# Designing a minibinder against a peroxiredoxin

The target is a thioredoxin-dependent peroxiredoxin, an enzyme that reduces peroxides.

Target sequence: MSVSVGQPIPDFTSQATSDTVVTPESLKGKQAVIYFYPKDHTPGCTTEGGDFRDHLQAFEATNTIIFGVSRDSLRTHENFREKQGYPFELISDPDEVLCGVFDVIHLKKFMGKESMGVVRSTFLIDADGNLAREWRGVKVKGHVEEVLEAARELNSAA

Starting binder, a helical miniprotein of 92 residues: GPEKEEEKQEELFENFQYTFEDLAEMFVDDELEKARKEGRSFEEVKDEVFERFKKKFPKMFEFALENGFMKPEDRDKQALEIFEEFFKLFSQ

Computed backbone of the complex, before any changes:
Amino acid sequence: MSVSVGQPIPDFTSQATSDTVVTPESLKGKQAVIYFYPKDHTPGCTTEGGDFRDHLQAFEATNTIIFGVSRDSLRTHENFREKQGYPFELISDPDEVLCGVFDVIHLKKFMGKESMGVVRSTFLIDADGNLAREWRGVKVKGHVEEVLEAARELNSAA
Amino acid sequence: GPEKEEEKQEELFENFQYTFEDLAEMFVDDELEKARKEGRSFEEVKDEVFERFKKKFPKMFEFALENGFMKPEDRDKQALEIFEEFFKLFSQ
């Protein structure tokens, strides 16, 4: 069963940068933003991560922690995180397990070729571990500000 | 070996694909905003927007040609089709 707004997020165990292990239990007590992006070191993913980085203090003011997710290796994530100066951790999902939980892998067509790929998506999880909001097929421009406003609204209602 | 070379080419194509998609999305979004302010539709501006995109990111197109991801005779057709798909998404 994939995620559904208003329901507990399904179980998973994921590895992230800085020797961090992420589970639904480890997220409880804080709101969490989990954003899925196609690939490290690409322009959109760099801009999106940079926008989250630049708003980190505002997210922290809403009791919110941020994780980025892609199918890149931990080694690639550590290099990307260091190069961009991200103050949050990146989850490595090369086997697409976490992507499957959130149902973000879909058919993409590009220049006459078809492949399964990550559709840029973001999920806001409340402090009790329930999915509060989802964005699928995300356009990077303006997105982080929209997520931040949702995190503020969620925090105010708590 | 040939399997390792094929995997390397698949990775290069994947990097090209996501780079193209990201840059095209961001570029088209900005150009559509300008066109709307001028009272012009995407259909009126798409060819000139595409020409500006090619001029702004020439190394990306050159990389694609060098690696066989695009053929010189098909480059503009293939890339413009991708732009038109993004236009459909942005018009919703």

The target site includes the stretch from Pro38 to Thr47, nearby Arg71, a hairpin bearing Phe110 and Met111, and a loop from Gly137 to Lys141. All structures and binding outcomes here come from computation, not measurement. Each design mutates the parent sequence, the best binder so far, and is compared with it.

## Helix 1 and its neighbours

Q: What follows from aspartate in place of Glu21 and threonine in place of Leu23, both in helix 1?

A: Predicted binding is reduced. Asp21 still touches target Phe110 but loses the salt bridge to target Lys108, and Thr23 only grazes target Pro43. Shorter side chains probably reach less well.

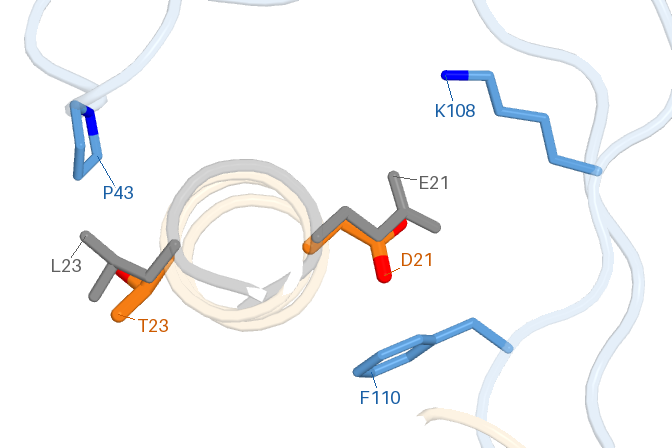
Asp21 and Thr23 near target Pro43, Lys108 and Phe110, with old side chains gray, new ones orange and target residues blue. The close-ups each come from a single predicted structure, whose polar contacts are dashed; a bond that most other predictions lack is treated as absent in the text.

Q: How does the binder fare with leucine in place of Phe13 in helix 1, plus methionine in place of Ile82 and glutamine in place of Phe90 in helix 4?

A: It is inferior by the score. Leu13 keeps target Phe110 but loses Lys113, and Gln90 scarcely meets target Lys139, while Met82 preserves the old contacts. Losing broad aromatic surfaces may contribute.

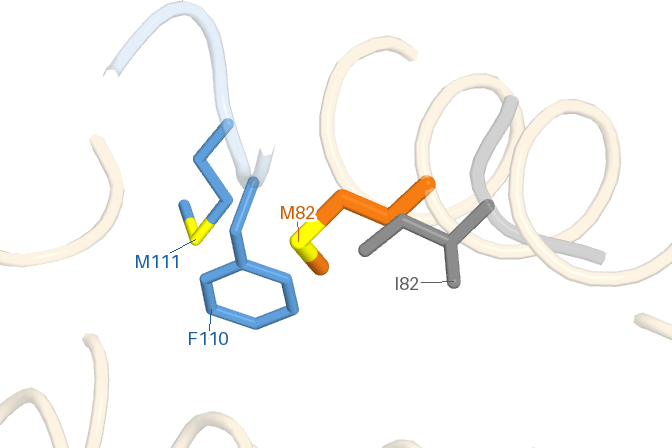
Methionine in place of Ile82, beside target Phe110 and Met111.

Q: What about histidine in place of Phe20, asparagine in place of Asp30 and methionine in place of Phe90?

A: Predicted binding is much weaker. No reliable pose emerges, so the cause is uncertain. In the parent sequence, these residues lie against target Phe110, pair with Lys141 and touch Lys139, respectively.

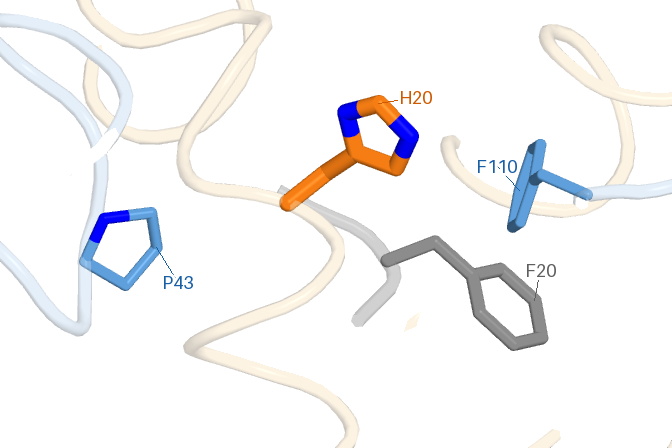
Histidine in place of Phe20, overlaid on the earlier pose near target Pro43 and Phe110.

Q: What is the effect of phenylalanine in place of Asn15, glycine in place of Asp22 and, in helix 3, isoleucine in place of Leu65?

A: Predicted binding is improved, making this the parent sequence. Asn15 touched target Lys39, whereas Phe15 covers His41 and Thr42. Gly22 gives up hydrogen bonds to target Thr42 and Gly44 and a salt bridge to Arg120, yet binder Tyr18 and Met26 gain contact with target Thr42 and Thr47. Position 65 has no lasting target contact. New packing may outweigh the lost polar bonds, though no mutation is tested alone.

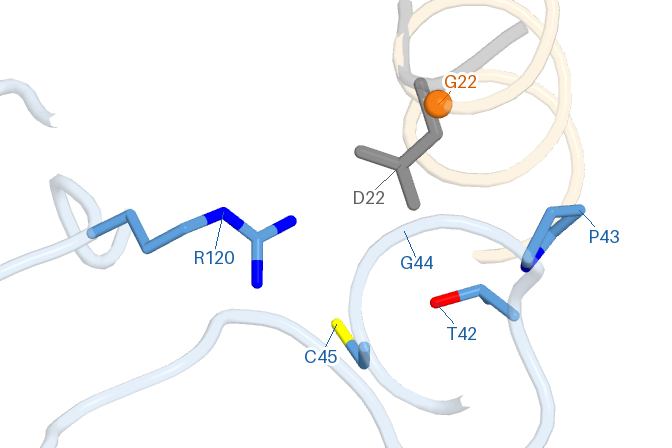
Glycine in place of Asp22, near target Thr42, Pro43, Gly44, Cys45 and Arg120.

## Around the target hairpin

Q: What happens with tyrosine in place of Phe16, glutamine in place of Met26 and, in a loop, arginine in place of Met70?

A: Predicted binding is greatly reduced. Tyr16 and Arg70 retain their hairpin contacts, but Gln26 loses target Pro43 and Thr47. All three add polarity, which may suit these largely nonpolar surfaces poorly.

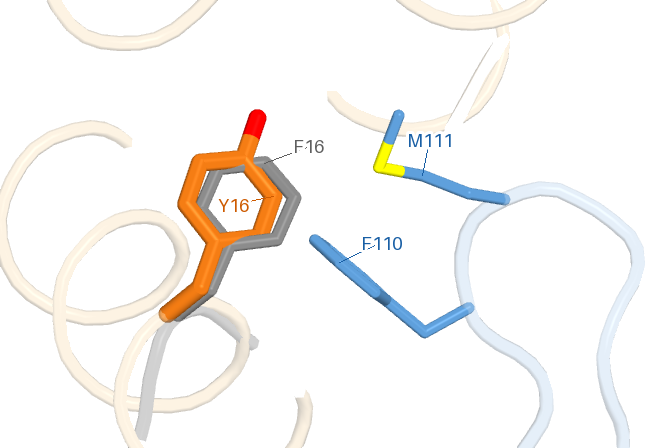
Tyrosine in place of Phe16, beside target Phe110 and Met111.

Q: How does tyrosine in place of each of Gln17, Glu25 and Ile82 perform?

A: The predicted effect is strongly negative. Tyr17 adds target Lys108 to its Phe110 contact, and Tyr82 stays on target Phe110 and Met111. Tyr25, however, loses target Lys139 and the hydrogen bond to the Val140 backbone, possibly loosening that edge.

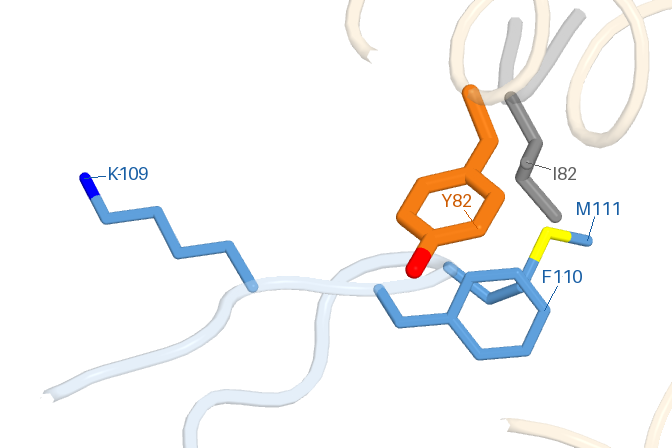
Tyrosine in place of Ile82, near target Lys109, Phe110 and Met111.

Q: What comes of tryptophan in place of Phe20 and lysine in place of Ile82?

A: The pair is predicted to weaken binding. Trp20 reaches target Met111 as well as Phe110, while Lys82 loses Met111. A charge beside this hydrophobic patch may cost more than the larger ring gains.

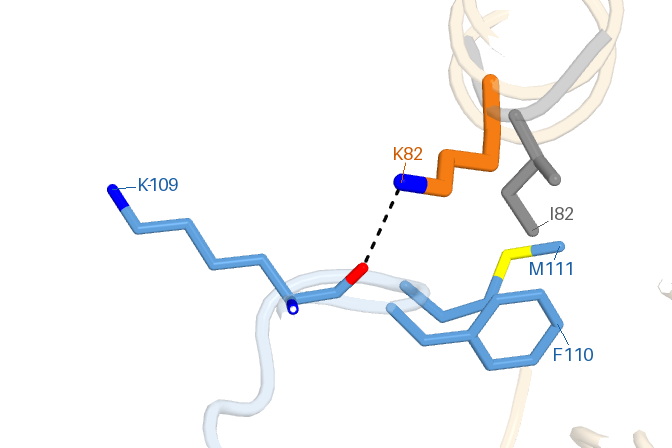
Lysine in place of Ile82, near target Lys109, Phe110 and Met111.

Q: And aspartate in place of Phe13, with asparagine in place of Gly22?

A: This design is far inferior by the score. Its pose is too uncertain to interpret. Phe13 lay against target Phe110 and Lys113, and Gly22 skimmed Gly44. Similarly sized aspartate at 22 allowed a pose in the starting binder, so losing the Phe13 ring is the likelier cause.

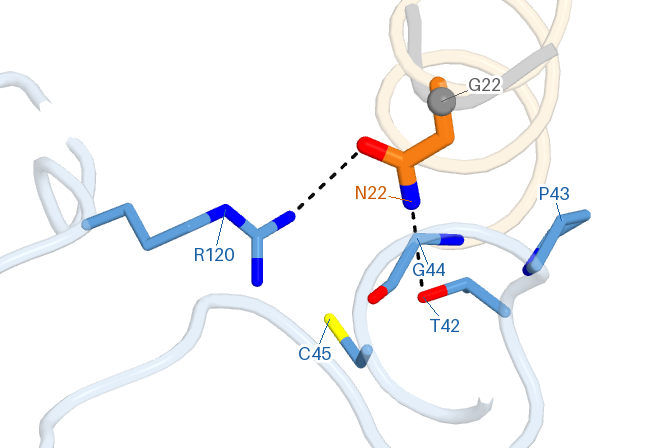
Asparagine in place of Gly22, near target Thr42, Pro43, Gly44, Cys45 and Arg120.

Q: What results from tyrosine in place of Phe16 and isoleucine in place of Gln17?

A: Predicted binding is much weaker. Ile17 keeps target Phe110, but Tyr16 holds only Met111, and binder Phe13 also loses Phe110. Both designs containing Tyr16 fall sharply, suggesting its hydroxyl is unwelcome.

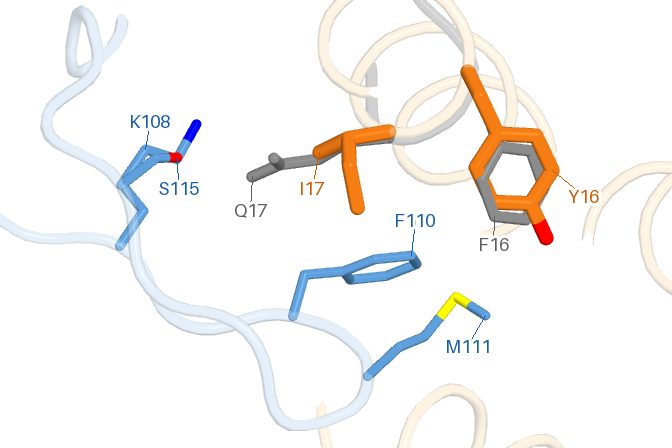
Tyr16 and Ile17 near target Lys108, Phe110, Met111 and Ser115.

## Charges and packing along helix 1

Q: What do aspartate in place of Glu14 and lysine in place of Gln17 do?

A: Predicted binding is reduced. Asp14 loses the salt bridges to target Lys39 and Arg71, apparently too short despite having the same charge. Lys17 stays against target Phe110.

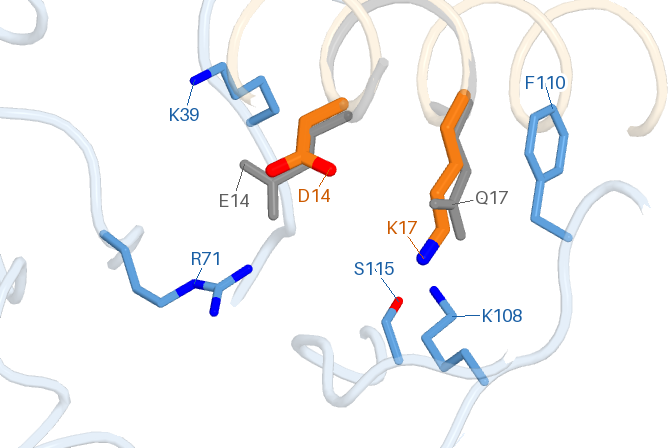
Asp14 and Lys17 near target Lys39, Arg71, Lys108, Phe110 and Ser115.

Q: How do arginine in place of Glu14 and lysine in place of Asp30 compare?

A: The predicted effect is negative. Arg14 trades its predecessor's salt bridges for a positive charge near target Arg71, and position 30 no longer pairs with target Lys141. Repulsion from these basic patches is plausible.

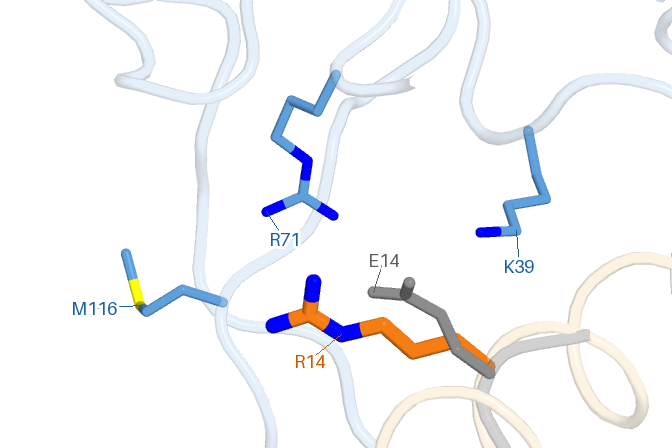
Arginine in place of Glu14, near target Lys39, Arg71 and Met116.

Q: What happens with leucine in place of both Phe16 and Gln17?

A: Predicted binding is weaker. Both positions keep their hairpin partners, but binder Phe15, Glu21 and Met26 lose target His41, Phe110 and Pro43, respectively. Despite new contacts with target Met111, helix 1 may sit less well.

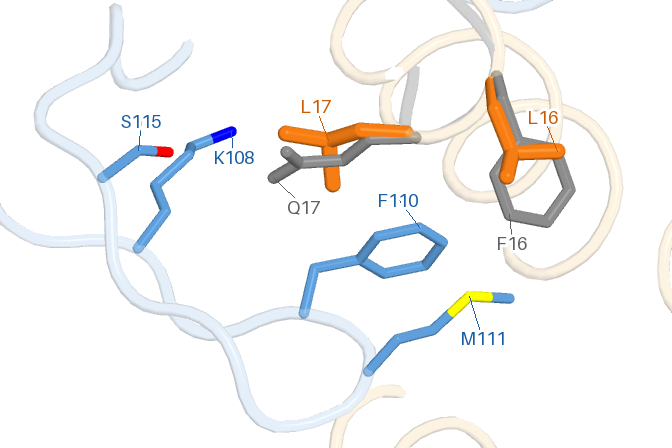
Leu16 and Leu17 near target Lys108, Phe110, Met111 and Ser115.

Q: What about leucine in place of Gln17 with aspartate in place of Glu21?

A: The design is inferior by the score. Leu17 adds target Lys108 to its Phe110 contact. Asp21 leaves Phe110 but this time keeps the Lys108 salt bridge, so a broken bridge cannot explain both Asp21 results. Binder Met26 also loses target Pro43 and Thr47.

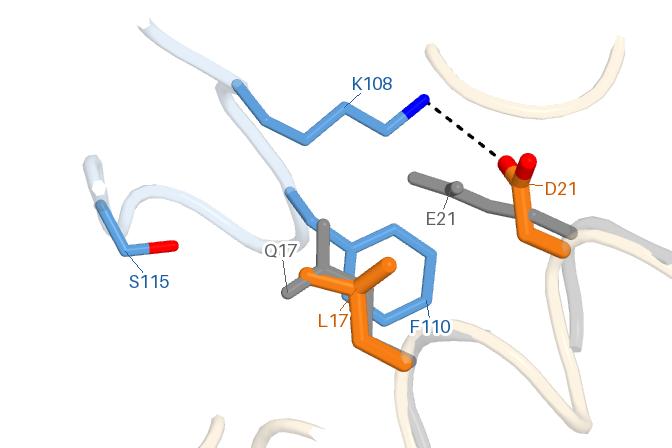
Leu17 and Asp21 near target Lys108, Phe110 and Ser115.

## Helix 4 and target Met111

Q: What follows from methionine in place of Leu23 and, in helix 4, glutamate in place of Gln78?

A: These mutations are predicted to strengthen binding, and both enter the parent sequence. Glu78 rests against target Met111, which Gln78 only brushed, and binder Phe20, Phe61 and Ala64 join it. Met23 and Met26 lose packing on target Pro43, so better enclosure of Met111 may account for the gain.

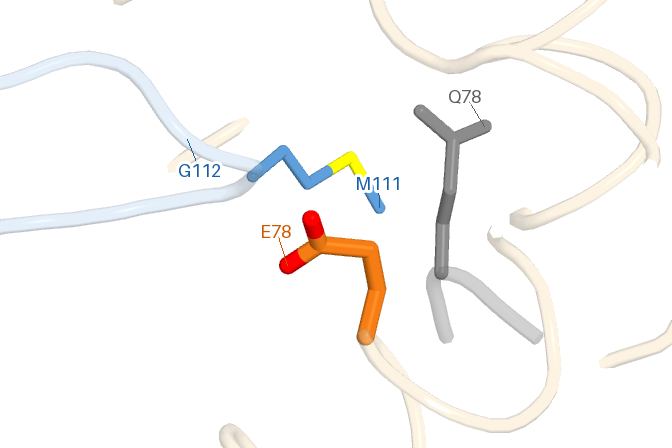
Glutamate in place of Gln78, beside target Met111 and Gly112.

Q: What is the effect of tyrosine in place of Glu78 and asparagine in place of Phe90?

A: Predicted binding is stronger, and this becomes the parent sequence. Tyr78 extends from target Met111 to Gly112, plausibly laying its flat ring over the turn. The gain comes although Asn90 hardly reaches target Lys139 and binder Asp30 loses its Lys141 salt bridge.

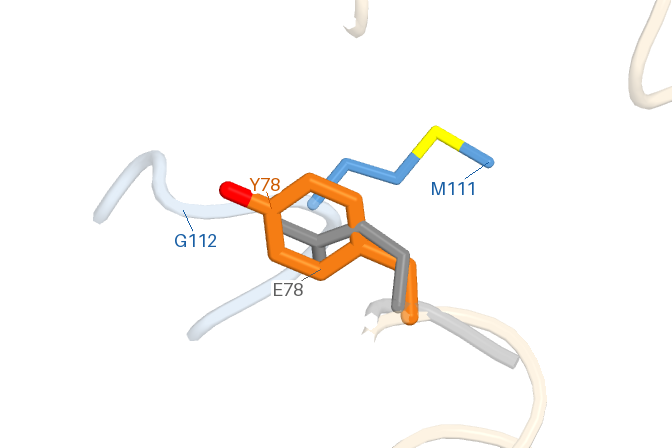
Tyrosine in place of Glu78, beside target Met111 and Gly112.

## The Pro43 surface and the hairpin

Q: How does the binder fare with arginine in place of Gly22 and, in helix 3, methionine in place of Phe61?

A: Predicted binding is greatly reduced. Arg22 spreads across target Pro43, Gly44, Thr47 and Val140, but binder Phe15, Tyr18 and Met23 lose contacts, and Met61 nearly leaves target Met111. The arginine may wedge helix 1 away, and the lost ring may also matter.

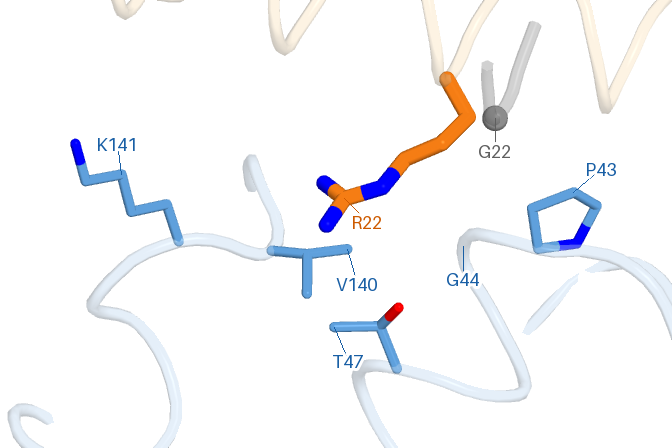
Arginine in place of Gly22, near target Pro43, Gly44, Thr47, Val140 and Lys141.

Q: What comes of tyrosine in place of Thr19, methionine in place of Ile82 and, at the C-terminus, glutamate in place of Gln92?

A: The predicted effect is negative. Tyr19 adds target Thr42 to its Pro43 contact, Met82 keeps target Phe110, and Glu92 loses a faint contact with target Lys139. These contacts offer no clear explanation.

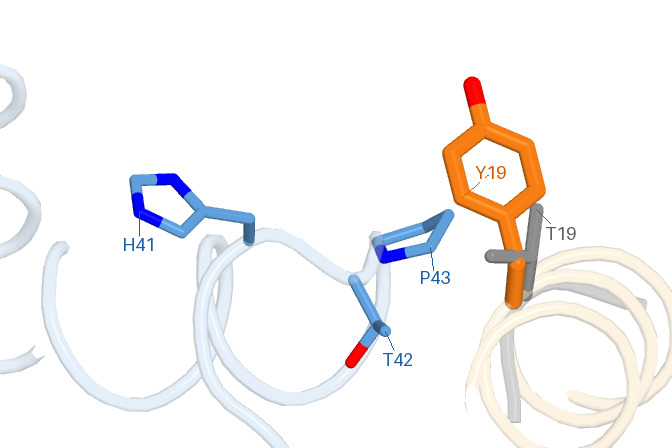
Tyrosine in place of Thr19, beside target His41, Thr42 and Pro43.

Q: What results from tyrosine in place of Phe13 and phenylalanine in place of Asn90?

A: The design is far inferior by the score. Tyr13 keeps its packing and adds a hydrogen bond to the target Phe110 backbone, while Phe90 regains target Lys139. Binder Tyr18 loses target Lys108, but the contacts do not explain so large a drop.

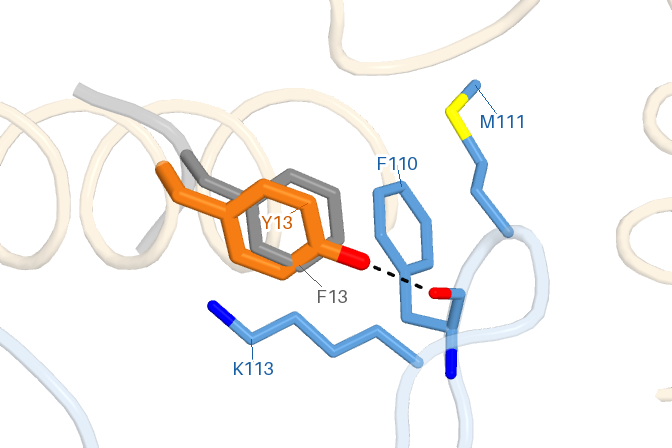
Tyrosine in place of Phe13, beside target Phe110, Met111 and Lys113.

## What the target wants

The best design carries Phe15, Gly22, Met23, Ile65, Tyr78 and Asn90. Its modelled interface is confident, and its predicted binding is much stronger than the starting binder's.

Final sequence: GPEKEEEKQEELFEFFQYTFEGMAEMFVDDELEKARKEGRSFEEVKDEVFERFKKKFPKMFEFAIENGFMKPEDRDKYALEIFEEFFKLNSQ

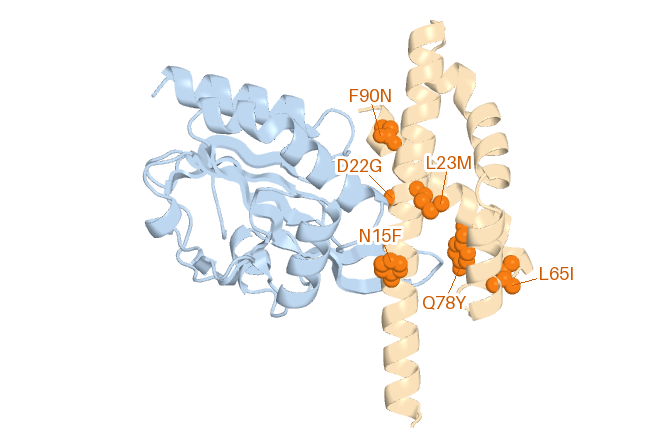
The final complex, with the target pale blue, the binder pale orange and side chains that differ from the start as orange spheres.

The predictions favor a largely hydrophobic cradle for target Phe110 and Met111: phenylalanines at binder positions 13, 16, 20 and 61, supported by Met70, Tyr78 and Ile82. Gln17 and Glu21 border it, and every design replacing either ranks lower.

Along target Pro38 to Gly44, they favor aromatic Phe15 and Tyr18, modest Thr19, minimal Gly22 and nonpolar Met23. Long, acidic Glu14 suits target Lys39 and Arg71, as Glu21 suits Lys108, while binder Glu25 and Asp29 engage target Val140 and Lys141.

The predictions disfavor shortening or reversing the charge at 14, tyrosine at 16, bulk at 22 and polar replacements for the cradle's nonpolar residues. Because mutations come in groups, these individual preferences remain inferences, and extra contacts alone do not ensure stronger predicted binding.